A tyrosine on a β-strand lies at the heart of this site, offering a ring to pack against, a hydroxyl to hydrogen-bond with and a backbone to pair with. It belongs to a CarD-like/TRCF RNAP-interacting domain-containing protein, here the target of an 89-residue minibinder. All structures and changes in binding come from computation, not experiment.

Target sequence: MNIGDVIIYGRHGICKVTGLQDMSVDETTRPYYVLKPVYNTGATVYVSAVSDSKKTEIRKLLSTDEIFSLVKKMSGKNFIWNKDNRKRKELYSQIIADGNHTELINMIKTLQCHKKELKEVNKNNKLQISDEDFLKGAEKTLCEEFAYVLKINREEVMPFIFEHSF

Starting binder: MSRRSLRRRLLDALRELLAQLDDLSREVDASADGVRYERDADGDASLSVTLDEDTTVVMYAPPNVKTAASVLRFFEAVLDDQGIDEDDQ

The two are predicted to dock like this:
């Protein structure tokens, strides 16, 4: 991690590494990276710069070419609704934790398609709360990365994905 | 609210929050008065502080920061970095 890098840091999303600050804790001075979330300008995240295990949770952003390649590979409808709520929660939790873009997009497409099917039966039908939370979280994560890399508005990302992957 | 008052309010809120917790090393998610202490199942601890309606600071504590005293000292260091200092004593 270097000052000036743009990275994805866990739940904080896309962050810019803006500095390295020495902080005195218990009379001991230790260096911390200062992260600024791009889409939460009021937040500041301090991460220990001393290597003790957590740098593997930092993820690089895709390039523009990688995004287009990924979206092109996702062309077609390949979703399967798992009716077992417990297995679905386990799967989606793992997909979000892994951060694999292909699995994340497939999950979003599955959830959106199922949501549409529910509303075709009855316009008042809704996803279960946990499924809606997974969908919103996954869309937020993906939209931030794609919007940042493609230099478009976050609300333009899902239309871009659906137009190029169906 | 003055900066001295804000620092005191946040430190008092954190002290009270930590006093309500039996074991800071276990999984927990607790908040009060603009501060939030969280330790997840993997043992990663974070402290979130709302400085004003639009400003929130999140800090990830090193693994060895597990006592109320060490959490408070870490929090003080972050407040100092954010320019929320005590007056000269």
């Amino acid at each position: 991690m270097n000052i000036g890098d743009v990275i994805i840091y866990g739940r904080h999303g896309i962050c810019k590494v803006t500095g390295l600050q020495d902080m005195s804790v218990d009379e001991t001075t230790r260096p911390y990276y200062v992260l600024k979330p791009v889409y939460n300008t009021g937040a500041t995240v301090y991460v220990s710069a001393v290597s003790d295990s957590k740098k593997t949770e930092i993820r690089k952003l895709l390039s523009t070419d990688e995004i287009f390649s990924l979206v092109k590979k996702m062309s077609g409808k390949n979703f399967i609704w798992n009716k077992d709520n417990r297995k679905r929660k386990e799967l989606y939790s793992q997909i979000i934790a892994d951060g694999n873009h292909t699995e994340l997009i497939n999950m979003i497409k599955t959830l959106q398609c199922h949501k549409k099917e529910l509303k075709e039966v009855n316009k008042n039908n809704k996803l279960q709360i946990s499924d809606e939370d997974f969908l919103k979280g996954a869309e937020k994560t993906l939209c931030e990365e794609f919007a940042y890399v493609l230099k478009i508005n976050r609300e333009e990302v899902m239309p871009f994905i659906f137009e190029h992957s169906f | 609210m003055s900066r001295r008052s804000l620092r005191r309010r946040l430190l008092d809120a954190l002290r009270e929050l930590l006093a309500q917790l039996d074991d800071l090393s276990r999984e927990v998610d607790a908040s009060a008065d603009g501060v939030r202490y969280e330790r997840d199942a993997d043992g990663d601890a974070s402290l979130s502080v709302t400085l004003d309606e639009d400003t929130t600071v999140v800090m990830y504590a090193p693994p060895n920061v597990k006592t109320a005293a060490s959490v408070l000292r870490f929090f003080e260091a972050v407040l100092d970095d954010q320019g929320i200092d005590e007056d000269d004593q």

The tyrosine is target Y46. The binder's fourth strand pairs with its strand through T56, V58 and Y60, while the binder's second helix covers target M23, V25 and Y46. Substitutions are always in the binder, and each mutant is compared with its parent, the best design so far.

## Mutant 1

M59F+Y60A+V78T+D81P ranks worse than the starting binder. No reliable pose emerges. All four original residues contact target Y46, and binder Y60 also reaches target Y9, R11, H12 and V45. Losing that ring or putting proline in a helix could each be costly, but their effects cannot be separated.

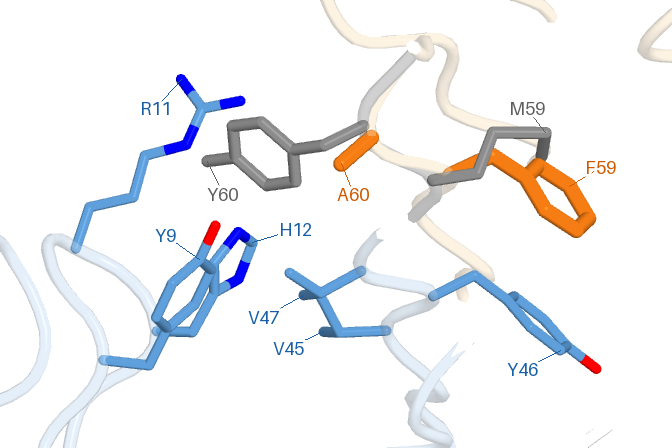
Y60A and M59F overlaid on the parent's pose near target Y9, H12 and Y46, with old side chains gray, new ones orange and target residues blue. In every panel, a dashed line is a polar contact in that particular model; the text goes by what most predictions agree on, which may be fewer bonds.

## Mutant 2

With D44E, the modelled interface improves. On the binder's third strand, aspartate forms a salt bridge with target K54 but sits near the like charge of target E57. Glutamate still packs against K54, trading both charge interactions for a hydrogen bond to target T56. The extra methylene probably places the carboxylate more comfortably. This mutant becomes the parent.

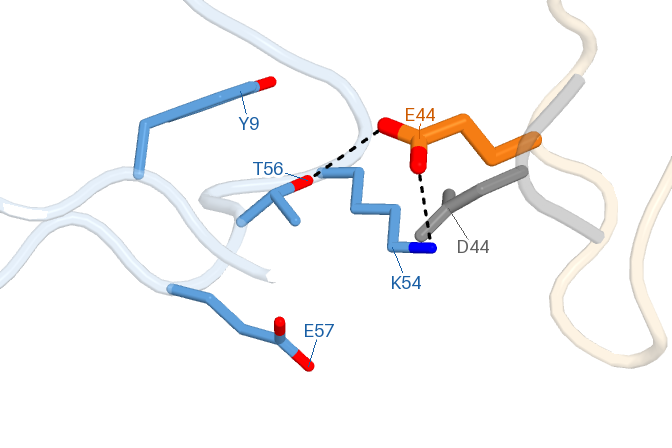
D44E beside target K54, T56 and E57.

## Mutant 3

D40E+M59R+P63Q+D81K is strongly disfavored by the calculation. Its placement on the target is uncertain. Binder D40 and P63 have little or no contact to lose, whereas M59 and D81 both lie against target Y46. Long cationic side chains may suit that partly nonpolar patch poorly, though neither is tested alone.

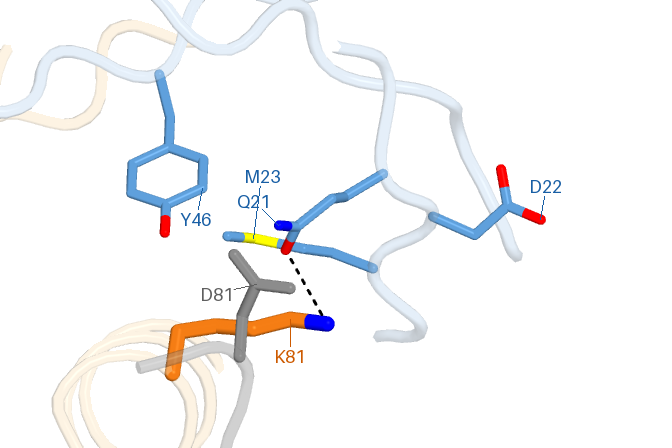
D81K near target Q21, M23 and Y46.

## Mutant 4

Predicted affinity is lower for L17A. Neither residue at this position in the first helix makes steady contact with the target, so the interface offers no explanation. Leucine may help support the binder's own fold.

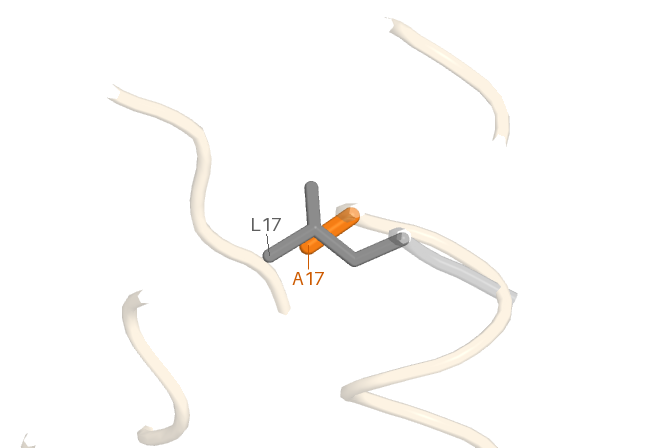
L17A, with no target residue close enough to draw.

## Mutant 5

D81S is expected to reduce affinity. In the second helix, aspartate packs against target Q21, M23 and Y46 and hydrogen-bonds to Y46. Serine preserves only the hydrogen bond, which suggests that so short a polar group is not enough here.

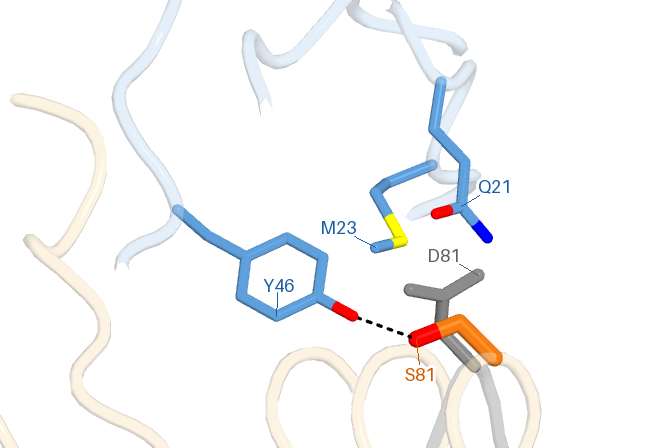
D81S beside target Q21, M23 and Y46.

## Mutant 6

The modelled interface deteriorates with Y60V. Valine maintains backbone pairing with target Y46 and packs against target Y9 and V47, but gives up tyrosine's contacts with target H12 and V45, including the hydrogen bond to H12. Neighboring binder M59 also leaves Y46. Although some contacts form elsewhere, a small branched residue seems a poor replacement for a ring with a polar tip.

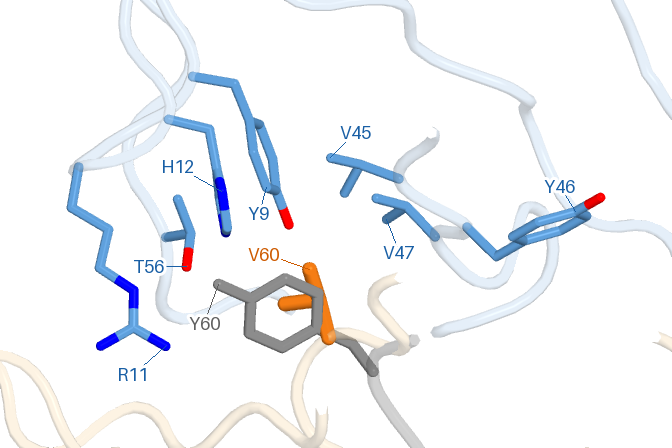
Y60V among target Y9, H12, V45, Y46 and V47.

## Mutant 7

N64F ranks worse. The loop asparagine only grazes target R30, while phenylalanine packs against both R30 and target V25. The added contact does not account for the result; a large hydrophobic group may be awkward in this loop.

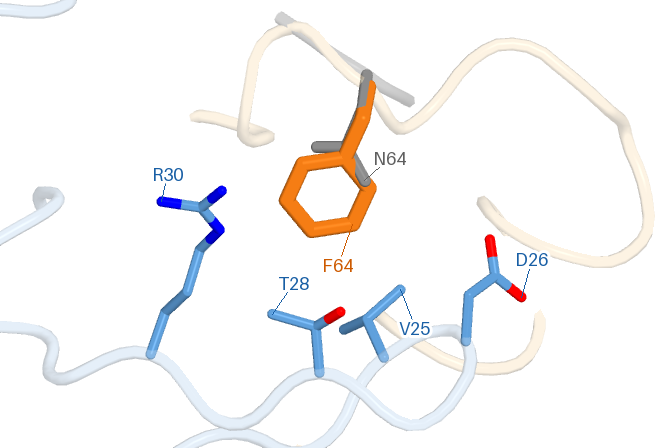
N64F near target V25 and R30.

## Mutant 8

The calculation disfavors D42Q. In the parent, this loop aspartate forms a salt bridge with target K54, and neutral glutamine finds no lasting partner. Binder F74 gains packing on target M23, apparently too little to offset the lost charge pair.

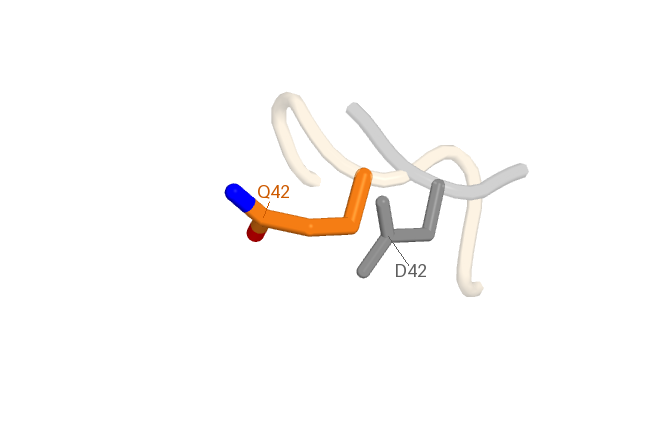
D42Q with the parent overlaid on the new pose and no target residue close enough to draw.

## Mutant 9

D81N is expected to enhance affinity. Asparagine exchanges aspartate's packing and its hydrogen bond to target Y46 for a hydrogen bond to target Q21. Elsewhere, binder S46 gains a hydrogen bond to target R11 and binder V58 packs on target V45, while the second helix sheds some packing.

Since serine also removes the charge, neutrality alone cannot explain the gain. An amide that keeps aspartate's reach and can donate a hydrogen bond may be what helps. The parent now carries D44E+D81N.

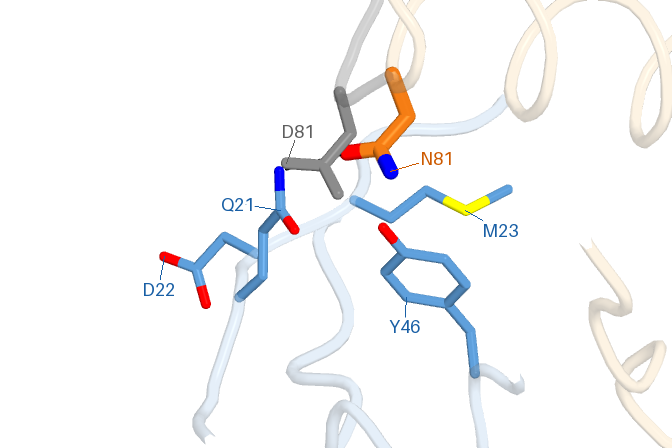
D81N beside target Q21, M23 and Y46.

## Mutant 10

For M59L+P63Y+F74L+Q82F, predicted affinity is much lower. Binder positions 59 and 63 keep their partners, but L74 leaves target M23 and only brushes target V25 and Y32. F82 replaces a hydrogen bond to target Y46 with packing. Contacts with target R11 and R30 also disappear, so the cost may be spread across the interface.

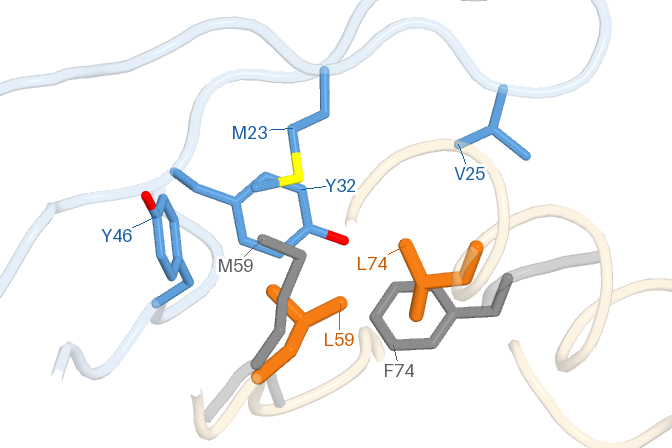
M59L and F74L near target M23, V25, Y32 and Y46.

## Mutant 11

D54R ranks far worse. The original loop aspartate makes only glancing contact with target G42, and the mutant has no dependable pose. The contacts leave this unexplained, though the charge reversal might disturb the loop leading into the binder's pairing strand.

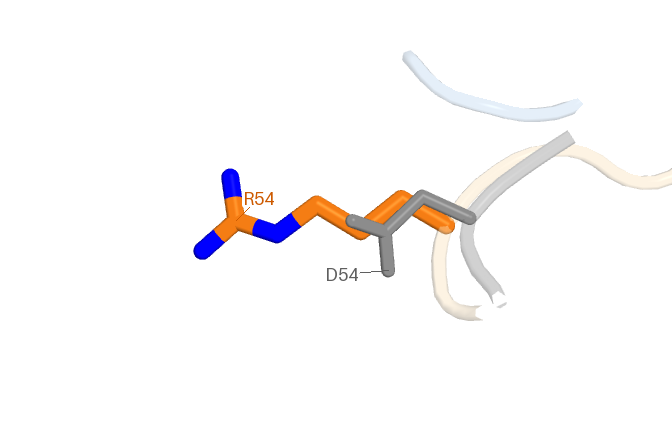
D54R, with no target residue within drawing range.

## Mutant 12

F74L alone leaves predicted affinity about the same, and the parent is retained. Leucine loses the ring's packing on target M23 and lightly touches target V25 and Y32. This helix position evidently tolerates a smaller hydrophobe, so F74L by itself is unlikely to explain mutant 10.

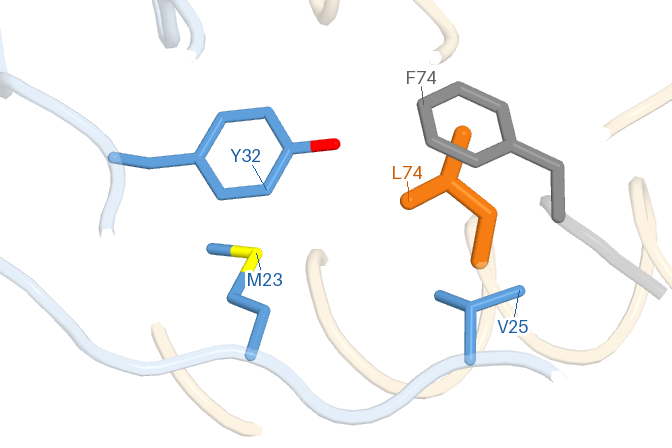
F74L facing target M23, V25 and Y32.

## Mutant 13

R73E ranks level with the parent and is not adopted. A salt bridge from the second helix to target D26 gives way to a pair of nearby negative charges. The salt bridge seems to be worth little, perhaps because water screens it.

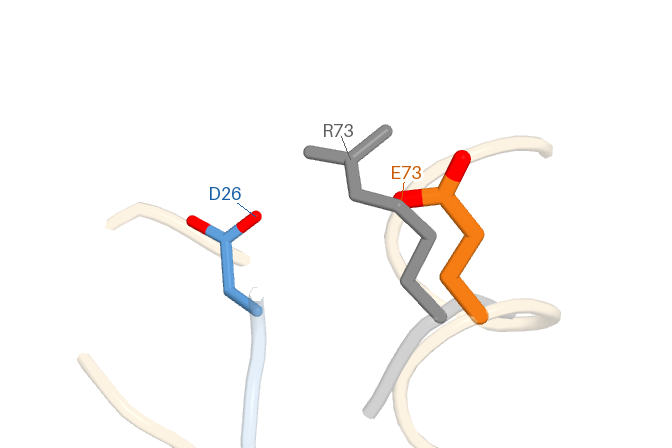
R73E beside target D26.

## Mutant 14

With L17I+A32F+F74L+N81D, the modelled interface is neither clearly better nor worse, and the parent stays. Binder positions 17 and 32 remain out of steady contact, L74 packs on target V25, and D81 recovers its hydrogen bond to target Y46. Undoing D81N carries no evident net cost here, so its benefit may depend on context or be masked by the other substitutions.

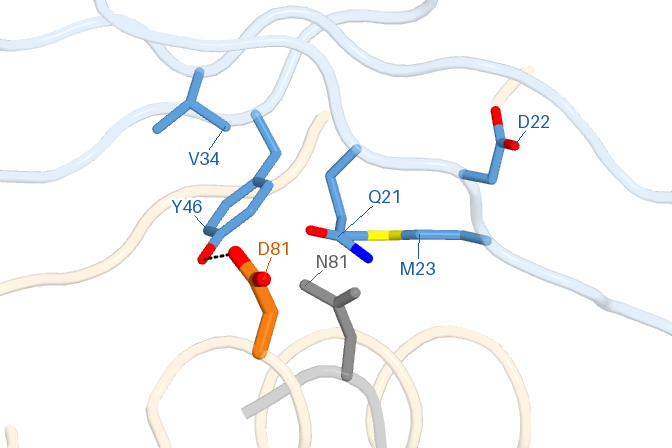
N81D near target Q21, M23 and Y46.

## Mutant 15

E38D+V58L+R73E+N81A is disfavored by the calculation. The shorter acid at binder position 38 loses its salt bridge with target R11. L58 keeps the strand pairing but no longer packs on target V45, and A81 swaps the hydrogen bond to target Q21 for packing on target M23 and Y46. As R73E alone is neutral, the other three are likelier causes.

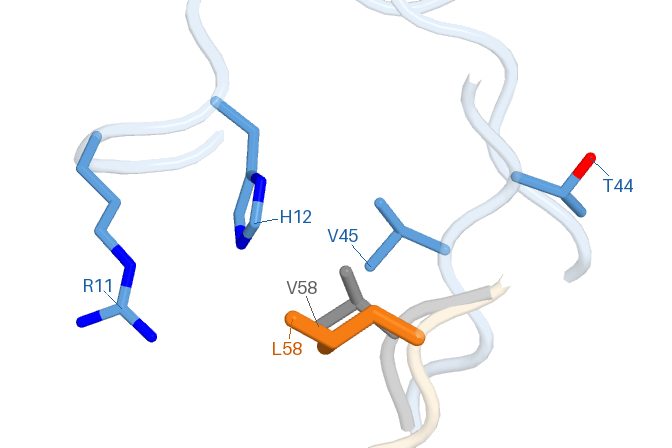
V58L near target H12, T44 and V45.

## Mutant 16

Predicted affinity is higher for S46E+T55R+N64S+R73E. On the third strand, binder E46 turns serine's hydrogen bond with target R11 into a salt bridge, taking over from binder E38. S64 adds a hydrogen bond to target R30, while R55, like threonine before it, scarcely meets target G42. E73 packs on target V25 and hydrogen-bonds to the backbone of target D26, despite their like charges.

The second helix also gains contacts with target Y32 and Y46, although binder E44 loses its hydrogen bonding to target T56. No single substitution can be credited, and all four pass into the new parent.

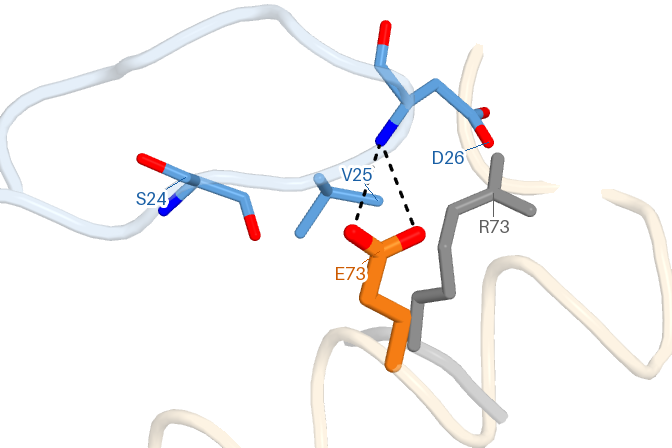
R73E near target S24, V25 and D26, with the parent overlaid on the new pose.

## Mutant 17

E46P+R55K+V57H+F74E is expected to reduce affinity sharply. The calculation cannot settle on a pose. Proline removes the acid paired with target R11 and probably disrupts the binder's third strand. Histidine replaces a valine packed on target Y46, and glutamate puts charge where a ring covers target M23, V25 and Y32. Any of these could contribute.

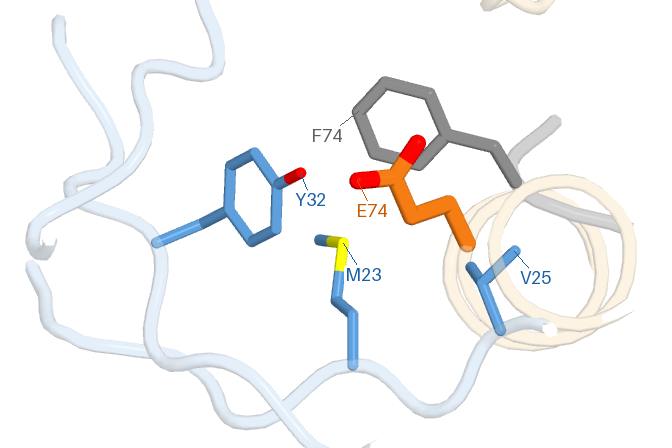
F74E overlaid on the parent's pose, facing target M23, V25 and Y32.

## Mutant 18

With S64W+S70K+V78L+Q82T, the modelled interface deteriorates. W64 packs on target R30 instead of hydrogen-bonding to it, and K70 converts a hydrogen bond with target D26 into a salt bridge. L78 loses target M23, T82 loses glutamine's hydrogen bonds to target T44 and Y46, and binder F74 leaves target M23 and Y32. Together, these changes suggest a less well seated second helix.

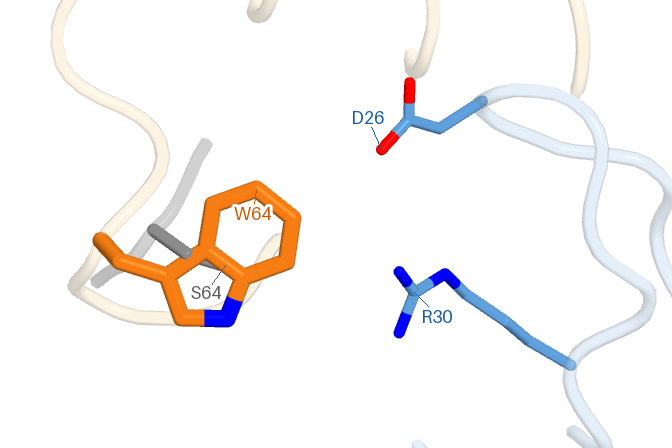
S64W near target D26 and R30, with the parent overlaid on the new pose.

## What the target wants

The best design is mutant 16, carrying D44E+S46E+T55R+N64S+R73E+D81N. It ranks far better than the starting binder, and its interface is predicted with confidence.

Final binder: MSRRSLRRRLLDALRELLAQLDDLSREVDASADGVRYERDADGEAELSVTLDEDRTVVMYAPPSVKTAASVLEFFEAVLDNQGIDEDDQ

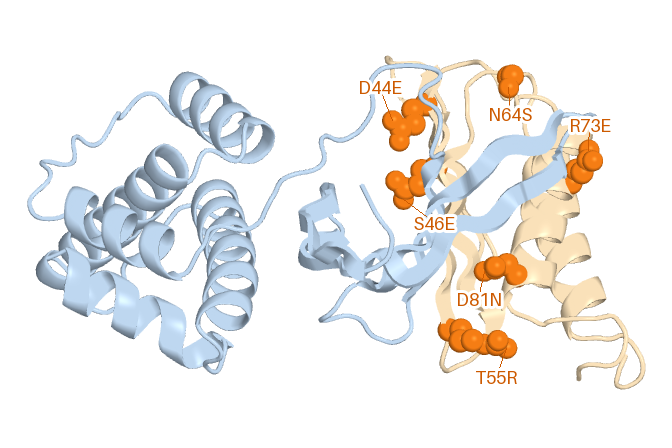
The final complex, with the target pale blue, the binder pale orange and side chains that differ from the start as orange spheres.

The predictions favor a binder strand paired with target G42, T44 and Y46. Along it, V57 and M59 cover target Y46, V58 meets target H12 and V45, and Y60 supplies a ring and a hydrogen bond beside target Y9 and H12. Next to this strand, they favor a helix presenting nonpolar residues at 74, 77 and 78 to the patch around target M23, with phenylalanine or leucine acceptable at 74. Amides at binder 81 and 82 provide hydrogen bonds around target Y46.

At the rim, the calculation prefers aspartate at binder 42, which can pair with target K54, and glutamate at 44. The best design also offers E46 to target R11 and a small polar S64 to target R30, though these are tested only together. Either charge is tolerated at binder 73.

The predictions argue against shrinking binder L17, Y60 or residue 81, placing an aromatic ring at 64, and reversing the charge of D54. Prolines in the binder's strands or helix and new charges against the target's nonpolar patch also look best avoided, although that evidence comes only from combined substitutions.